A lone tyrosine is the only aromatic residue at this site on an ATP-binding protein from Coriobacteriales. It lies on a largely helical surface that mixes aliphatic side chains with many acidic ones. The binder was a 117-residue nanobody, numbered here straight along its chain rather than by an antibody scheme.

Target sequence: MSQNVSITVPADPEYARPVRMLAANLAVLAGLSVEDVEDARMVAEEGFVWCCATEPDAVAIEFKVGEGNVAISYAFGPSELAEDDQTSTYAELILSAVCDECSYDEATRTLRLTKSADVADA

Starting binder: QVQLQESGGGLVEAGGSLRLSCLGSGLDLSGWNVGWFRQAPGKEREFVASITRDGSYTNYADSVKGRFTISRDNAKNTVYLQMSSLKPEDTAVYYCAGRDWFEETVWGQGTQVTVSS

Backbone model:
């Protein structure tokens, strides 16, 4: 059974801390290992910062908390697309290395990240 | 004007150590998350290690865990990558990169690390 937690925050770096702390605590509720909780903390921040770089008015964030799984969806309001490939390259490399799944859907303006229990299952 | 500059690369024997430095020029790294990345010949650039702006969290690629350590010295405006137990497969151009919240992402020019067998 999964549970949804939703927040909407200004697209402002001061809110990265609340976002990563919520992600970490929800990862604990999902039963992720300490290492995976730290990964969830980091990817939540990087995802939020990437969304803020597109300069939306606000970022709507939905967390889907399941057994051994946390999915984070960032939905942007109206925003200007970022022109800086270096910013997207930076975020993509980190998110791809740490997340189990990372995708961006331009049509819905939604970034989705997933972190699941590690391969050890222990 | 605003730059990250890597140094400390070079040729080293397998099993050896190197320390890479990433110096901020024209920017204050204390407010930046910083990462190290590498690109070997014929391969895509890959993540190596990262450190948060307050230094509270570090992350490492599985291939380097236990051998590499990322750290920062904000008083010197520098981020380091201590590489130990180096292997030939660690041979690559190493880049540092960082980003402030809403500002541009800055990549360094890269420093070559070559590990001989």
């Amino acid at each position: 059974m999964s549970q949804n937690v939703s927040i909407t925050v200004p697209a402002d770096p001061e809110y990265a801390r609340p976002v990563r702390m919520l992600a970490a605590n929800l990862a604990v509720l999902a039963g992720l290992s300490v290492e995976d909780v730290e990964d969830a903390r980091m990817v939540a921040e990087e995802g939020f910062v990437w969304c803020c770089a597109t300069e939306p008015d606000a970022v709507a964030i939905e967390f889907k908390v399941g057994e051994g799984n946390v999915a984070i969806s960032y939905a942007f309001g109206p925003s200007e697309l970022a022109e800086d490939d270096q910013t997207s390259t930076y975020a993509e490399l980190i998110l791809s290395a740490v997340c189990d799944e990372c995708s961006y859907d331009e049509a819905t303006r939604t970034l989705r990240l997933t972190k699941s229990a590690d391969v050890a299952d222990a | 004007q605003v730059q990250l500059q890597e140094s400390g690369g070079g040729l080293v024997e397998a099993g050896g150590s190197l320390r890479l430095s990433c110096l901020g020029s024209g920017l204050d790294l204390s407010g930046w998350n910083v990462g190290w990345f590498r690109q070997a010949p014929g391969k895509e650039r890959e993540f190596v290690a990262s450190i948060t702006r307050d230094g509270s969290y570090t992350n490492y690629a599985d291939s380097v865990k236990g051998r590499f350590t990322i750290s920062r010295d904000n008083a010197k405006n520098t981020v380091y990558l201590q590489m130990s137990s180096l292997k030939p497969e660690d041979t690559a151009v190493y880049y540092c990169a960082g980003r402030d919240w809403f500002e541009e992402t800055v990549w360094g020019q890269g420093t070559q690390v070559t590990v001989s067998s």

Every structure and outcome below was computed, and no affinity was measured. All edits were to the binder, which began without a reliably modelled pose on the target.

## Round 1: Y57V

Y57V shortened a CDR2 tyrosine whose contacts were unknown. Predicted binding was weaker than for the starting sequence, which remained the working design. The variant had no dependable pose either, so contacts could not explain the drop.

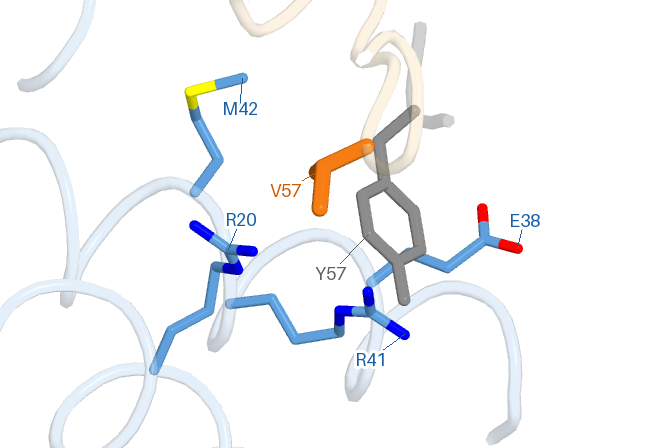
Y57V is shown with target R20, E38, R41 and M42, with the old side chain gray, the new one orange and target residues blue. Here and below, any dashes link polar atoms that lie close in one sampled model; a bond that most other predictions lack is treated as absent in the text.

## Round 2: S50G

S50G removed the side chain of a CDR2 serine, also without known partners. Computed affinity came out lower than the working design's, and the edit was dropped. The binder's placement stayed uncertain, leaving the cause open.

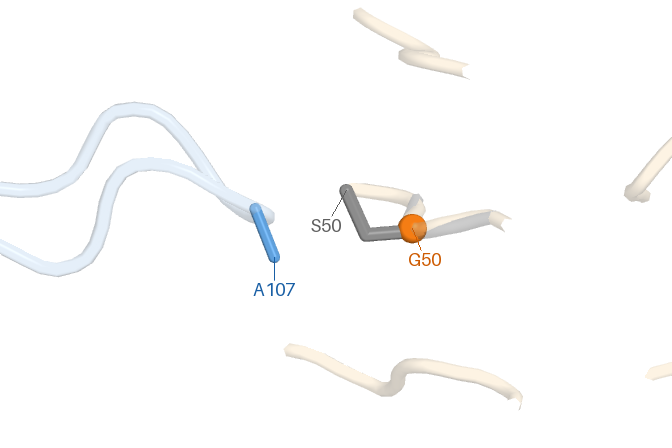
S50G is shown with target A107, the old binder laid onto the new pose.

## Round 3: V34S

V34S put a polar residue in place of a CDR1 valine with no established contacts. Judged against the working design, the modelled hold was looser, and valine stayed. No credible pose emerged, though this position usually faces a nanobody's core, where serine may pack poorly.

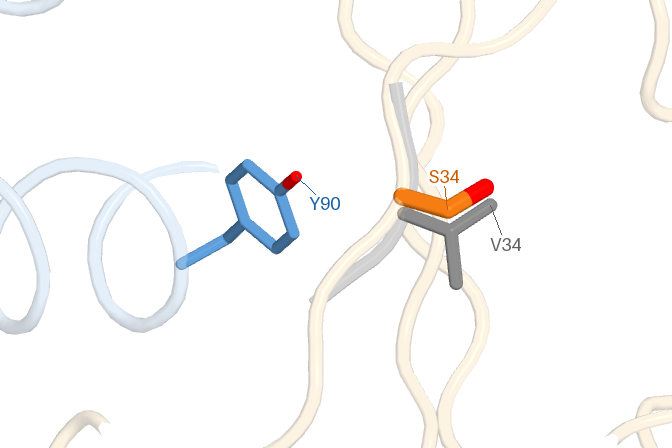
V34S is shown with target Y90.

## Round 4: E103G

E103G removed a CDR3 glutamate whose surroundings were likewise unresolved. The complex was predicted to be tighter, and the variant became the working design. A credible pose now appeared, with G103 grazing target P13, V49 and T87. Such light contact suggested that the benefit came from shedding a negative charge near an acidic surface, or from letting the loop bend differently.

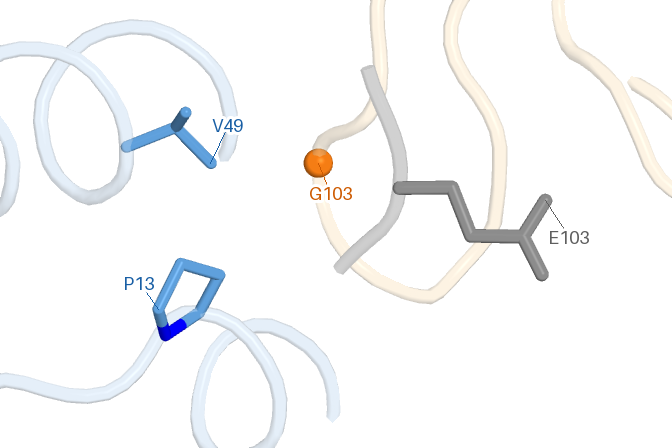
E103G is shown with target P13 and V49, the old binder laid onto the new pose.

## Round 5: T105A

T105A trimmed a CDR3 threonine that rested against target Q86 and Y90. In the prediction, the variant engaged the target about as strongly as the working design, and it was not adopted. A105 packed against target T87 and Y90 and hydrogen-bonded to T87 through its backbone, so the threonine side chain seemed dispensable.

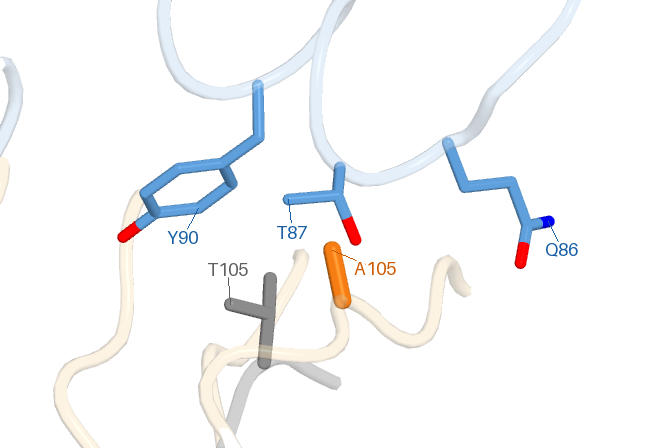
T105A is shown with target Q86, T87 and Y90.

## Round 6: G98R

G98R placed a long, charged side chain at the base of CDR3, where glycine had just brushed target Y90. Predicted binding was far weaker than for the working design, and glycine stayed. The pose became unreliable, perhaps because arginine had no room so close to the target's ring.

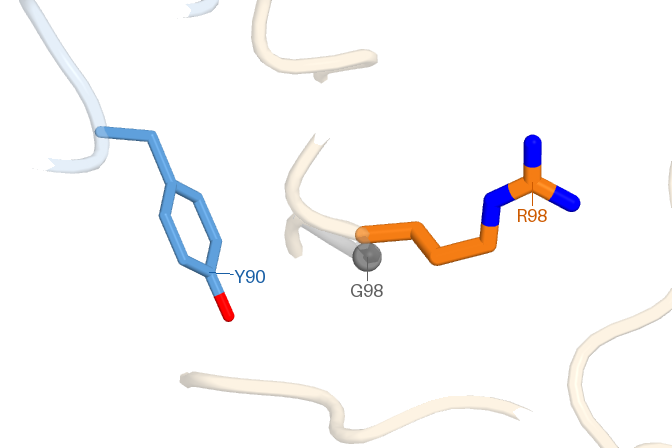
G98R is shown with target Y90, the variant laid onto the earlier design's pose.

## Round 7: R99S

R99S replaced a CDR3 arginine that formed a salt bridge with target E46, lay against V49 and Y90, and hydrogen-bonded to the backbone of T87. Computed affinity fell far below the working design's, and the edit was discarded. No trustworthy pose remained. Serine offers neither the charge nor the reach of arginine, which had probably anchored the loop.

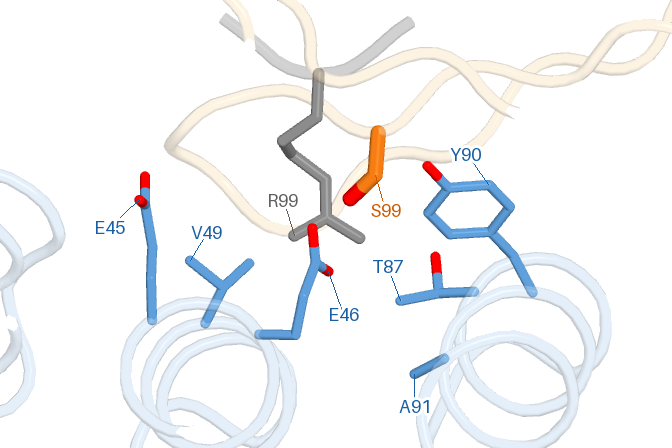
R99S is shown with target E45, E46, V49, T87, Y90 and A91.

## Round 8: T52K+G98H+D100L

This round combined T52K in CDR2 with G98H and D100L in CDR3. Binder T52 and D100 had no consistent target partners, while G98 lightly touched target Y90. The modelled hold was much looser than the working design's, and none of the edits was kept. The model could no longer place the binder. Bulk at position 98 was a plausible cause, given round 6, but the edits could not be separated.

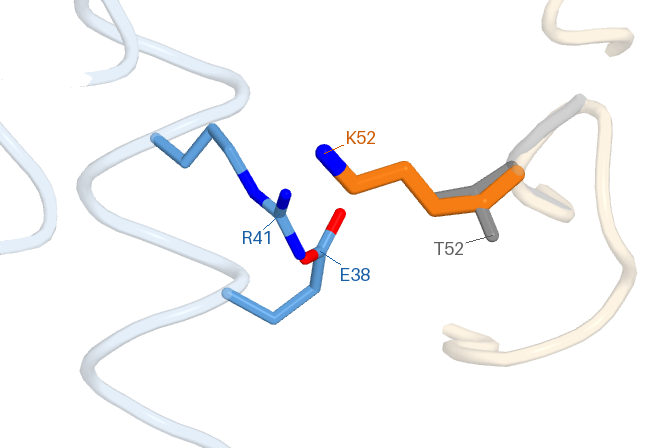
T52K is shown with target E38 and R41, the variant laid onto the earlier design's pose.

## Round 9: S50Y

S50Y enlarged the CDR2 serine, which had made only glancing contact with target M42. The complex was predicted to be much tighter, and the variant became the working design.

Y50 packed against target M42, E46 and I94 and hydrogen-bonded to E46. Binder N33 also gained a hydrogen bond to E46, and binder Y57 settled against target D39 and bonded to it. Packing of binder N59 on target M42, and of binder W107 on target L93, was lost. Tyrosine probably suited this spot because its ring covered nonpolar surface while its hydroxyl reached an acid.

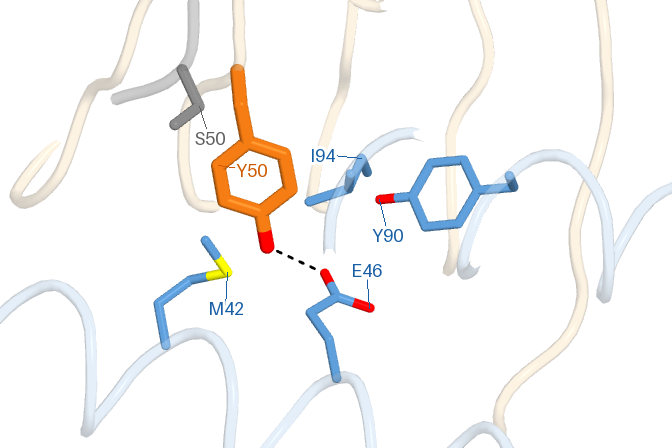
S50Y is shown with target M42, E46, Y90 and I94.

## Round 10: Y50H

Y50H substituted a smaller ring for the tyrosine spanning target M42, E46 and I94. The variant was predicted to engage the target far less strongly than the working design, so tyrosine stayed. H50 still packed against M42 and I94, but hydrogen-bonded to target Y90 instead of E46. Binder N33 lost its bond to E46 too, and binder Y57 left M42. Histidine seemed too short to support the arrangement around the glutamate.

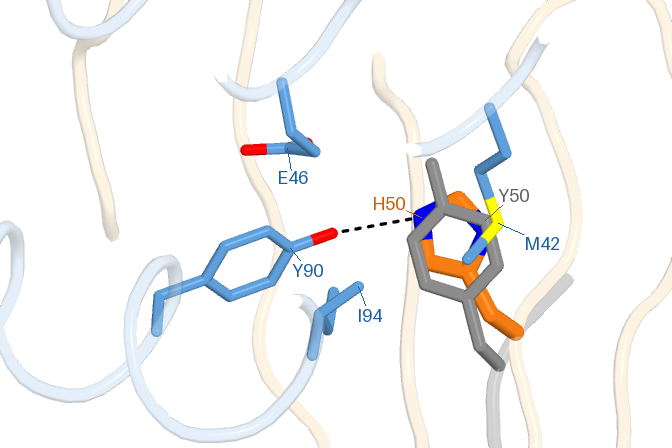
Y50H is shown with target M42, E46, Y90 and I94.

## Round 11: N33P+E104K+T105A

N33P changed the CDR1 asparagine bonded to target E46. In CDR3, E104K reversed the charge of a residue with no steady partner, and T105A trimmed the threonine that now touched target Q86, T87 and Y90 and hydrogen-bonded to T87. Predicted binding was stronger, and all three edits entered the working design.

K104 formed a salt bridge with target D84, A105 lay against target Y90 with a backbone bond to T87, and P33 only skimmed target E46 and Y90. Elsewhere, binder R99 gained a salt bridge with target E45 and binder W101 packed against target P13, although binder R53 came close to the like-charged target R20. The charge reversal was an appealing explanation, since T105A alone had been neutral earlier, but no variant isolated it.

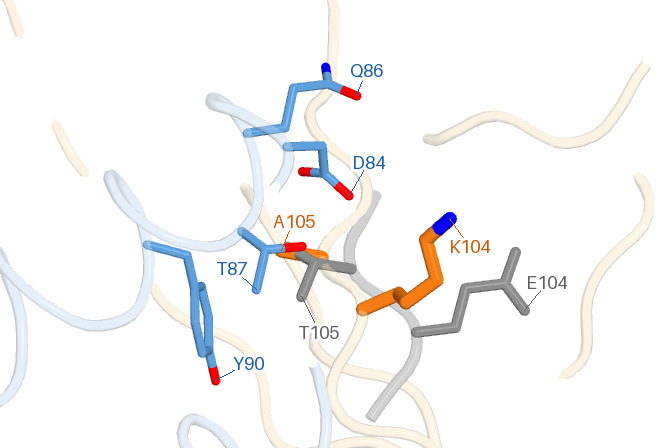
T105A and E104K are shown with target D84, Q86, T87 and Y90.

## Round 12: P33L+R53W+G98I

P33L and G98I enlarged residues that both grazed target Y90, with P33 also skimming E46. R53W replaced a CDR2 arginine that paired with target E45 while lying near R20. Computed affinity was far lower than the working design's, and the set was rejected.

L33 packed against target M42, W53 rested on R20 and E45, and I98 still only brushed Y90. The salt bridge at position 53 was gone, binder Y50 lost its hold on target E46, and binder Y57 left M42. New nonpolar contacts apparently did not make up for these losses, though no single edit could be blamed.

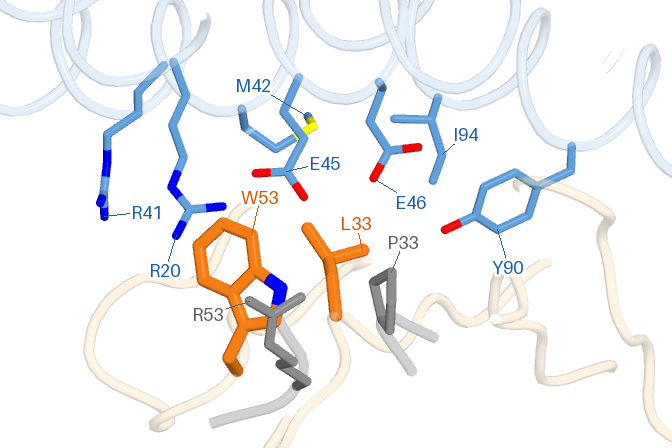
R53W and P33L are shown with target R20, R41, M42, E45, E46, Y90 and I94.

## Round 13: G35R

G35R added a large side chain at a CDR1 glycine with no regular target contact. Against the working design, the modelled hold was far looser, and glycine was retained. The binder had no dependable pose. In nanobodies this position neighbours residue 50, so arginine may have crowded Y50 despite bringing a charge that complemented the target.

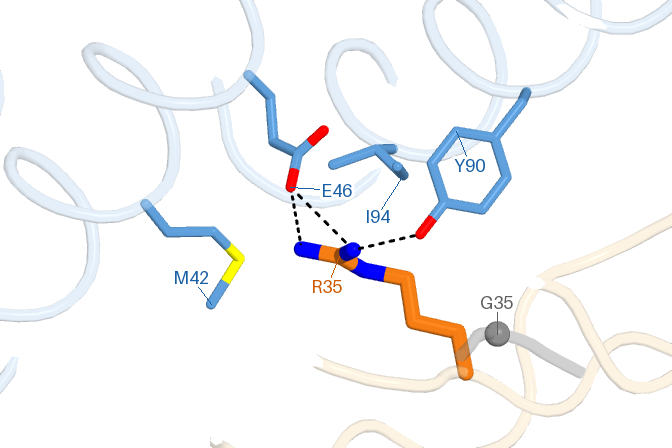
G35R is shown with target M42, E46, Y90 and I94.

## Round 14: Y57F

Y57F removed the hydroxyl from a CDR2 tyrosine that packed against target E38, D39 and M42 and hydrogen-bonded to D39. The complex was predicted to be much looser than with the working design, and tyrosine stayed. F57 kept the packing but lost the bond, while binder W101 came away from target P13 and E14. The hydroxyl may therefore have helped orient the whole binder. Valine, tried in round 1, lacks it too.

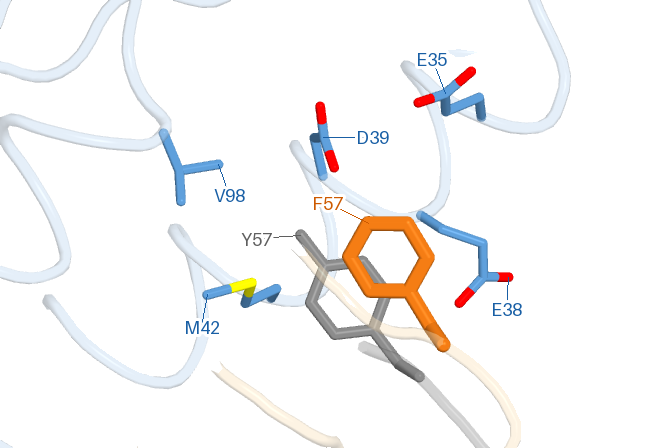
Y57F is shown with target E35, E38, D39, M42 and V98.

## Round 15: Y50H

Y50H was tried in the updated working design, where Y50 still packed against target M42, E46 and I94 and bonded to E46. The variant was predicted to engage the target far less strongly, and it was set aside. H50 kept M42 and I94 but again missed E46. Binder F47 lost target I94, and binder R99 stopped packing against E46. With binder N33 already replaced, the repeated result pointed to the tyrosine's own reach to E46 as the likely key.

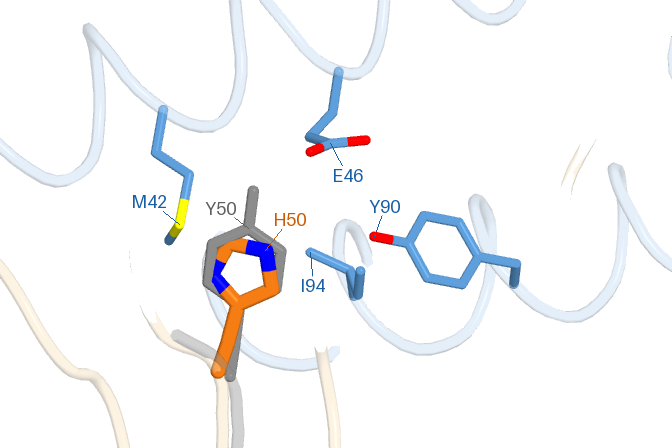
Y50H is shown with target M42, E46, Y90 and I94.

## Round 16: G98L+R99K+W101E

G98L, R99K and W101E all altered CDR3. G98 had grazed target Y90, R99 had formed salt bridges with target E45 and E46 and packed against E46, V49 and Y90, and W101 had covered target P13 and E14. Predicted binding was far weaker, and the working design stood. No reliable pose survived. Crowding at 98, the loss of arginine's broad charged group, or a new acid beside target E14 could each have contributed.

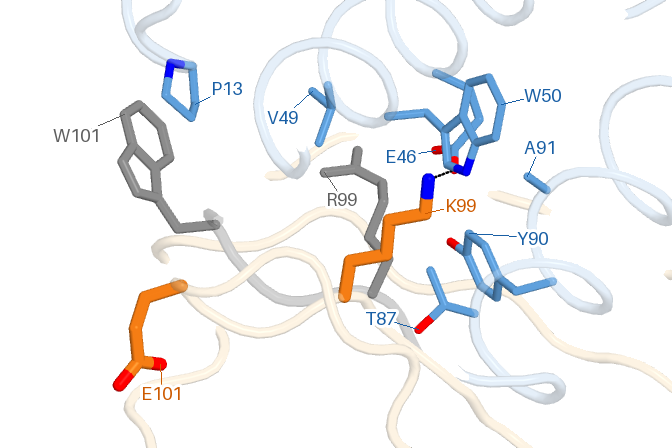
R99K and W101E are shown with target P13, E46, V49, W50, T87, Y90 and A91.

## What the predictions favor

The best design came from round 11 and carried N33P+S50Y+E103G+E104K+T105A. It had a confidently modelled interface and was predicted to bind far better than the start.

Final binder: QVQLQESGGGLVEAGGSLRLSCLGSGLDLSGWPVGWFRQAPGKEREFVAYITRDGSYTNYADSVKGRFTISRDNAKNTVYLQMSSLKPEDTAVYYCAGRDWFGKAVWGQGTQVTVSS

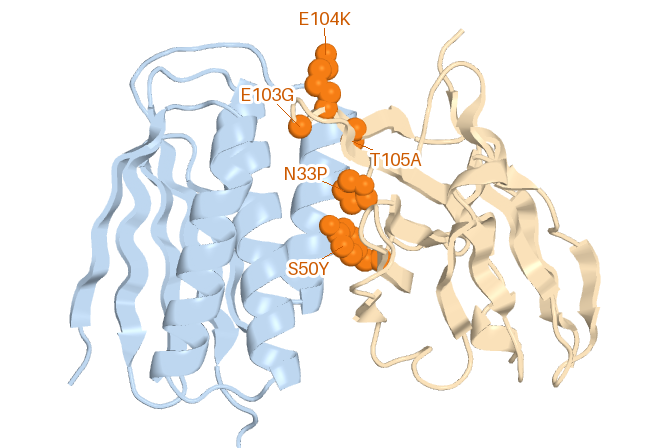
The whole final complex is shown with the target pale blue, the binder pale orange and side chains that differ from the start as orange spheres.

The predictions favored long polar side chains that packed against the target while reaching its acids. Binder position 50 wanted tyrosine, covering target M42 and I94 and bonding to E46. Position 57 wanted tyrosine for its bond to target D39, and position 99 favored arginine against target E45 and E46. Binder R53 and K104 paired with target E45 and D84, and W101 covered target P13 and E14, but these positions were never tested alone.

Target Y90 and its helix were covered by binder F37, R45, F47, A97, A105 and W107. Of these only 105 was varied, and it accepted alanine or threonine.

The predictions argued against glutamate at binder position 103, histidine at 50, serine at 99, and losing the hydroxyl at 57. They also favored leaving glycine at 35 and 98, since every variant with a larger residue there fared far worse.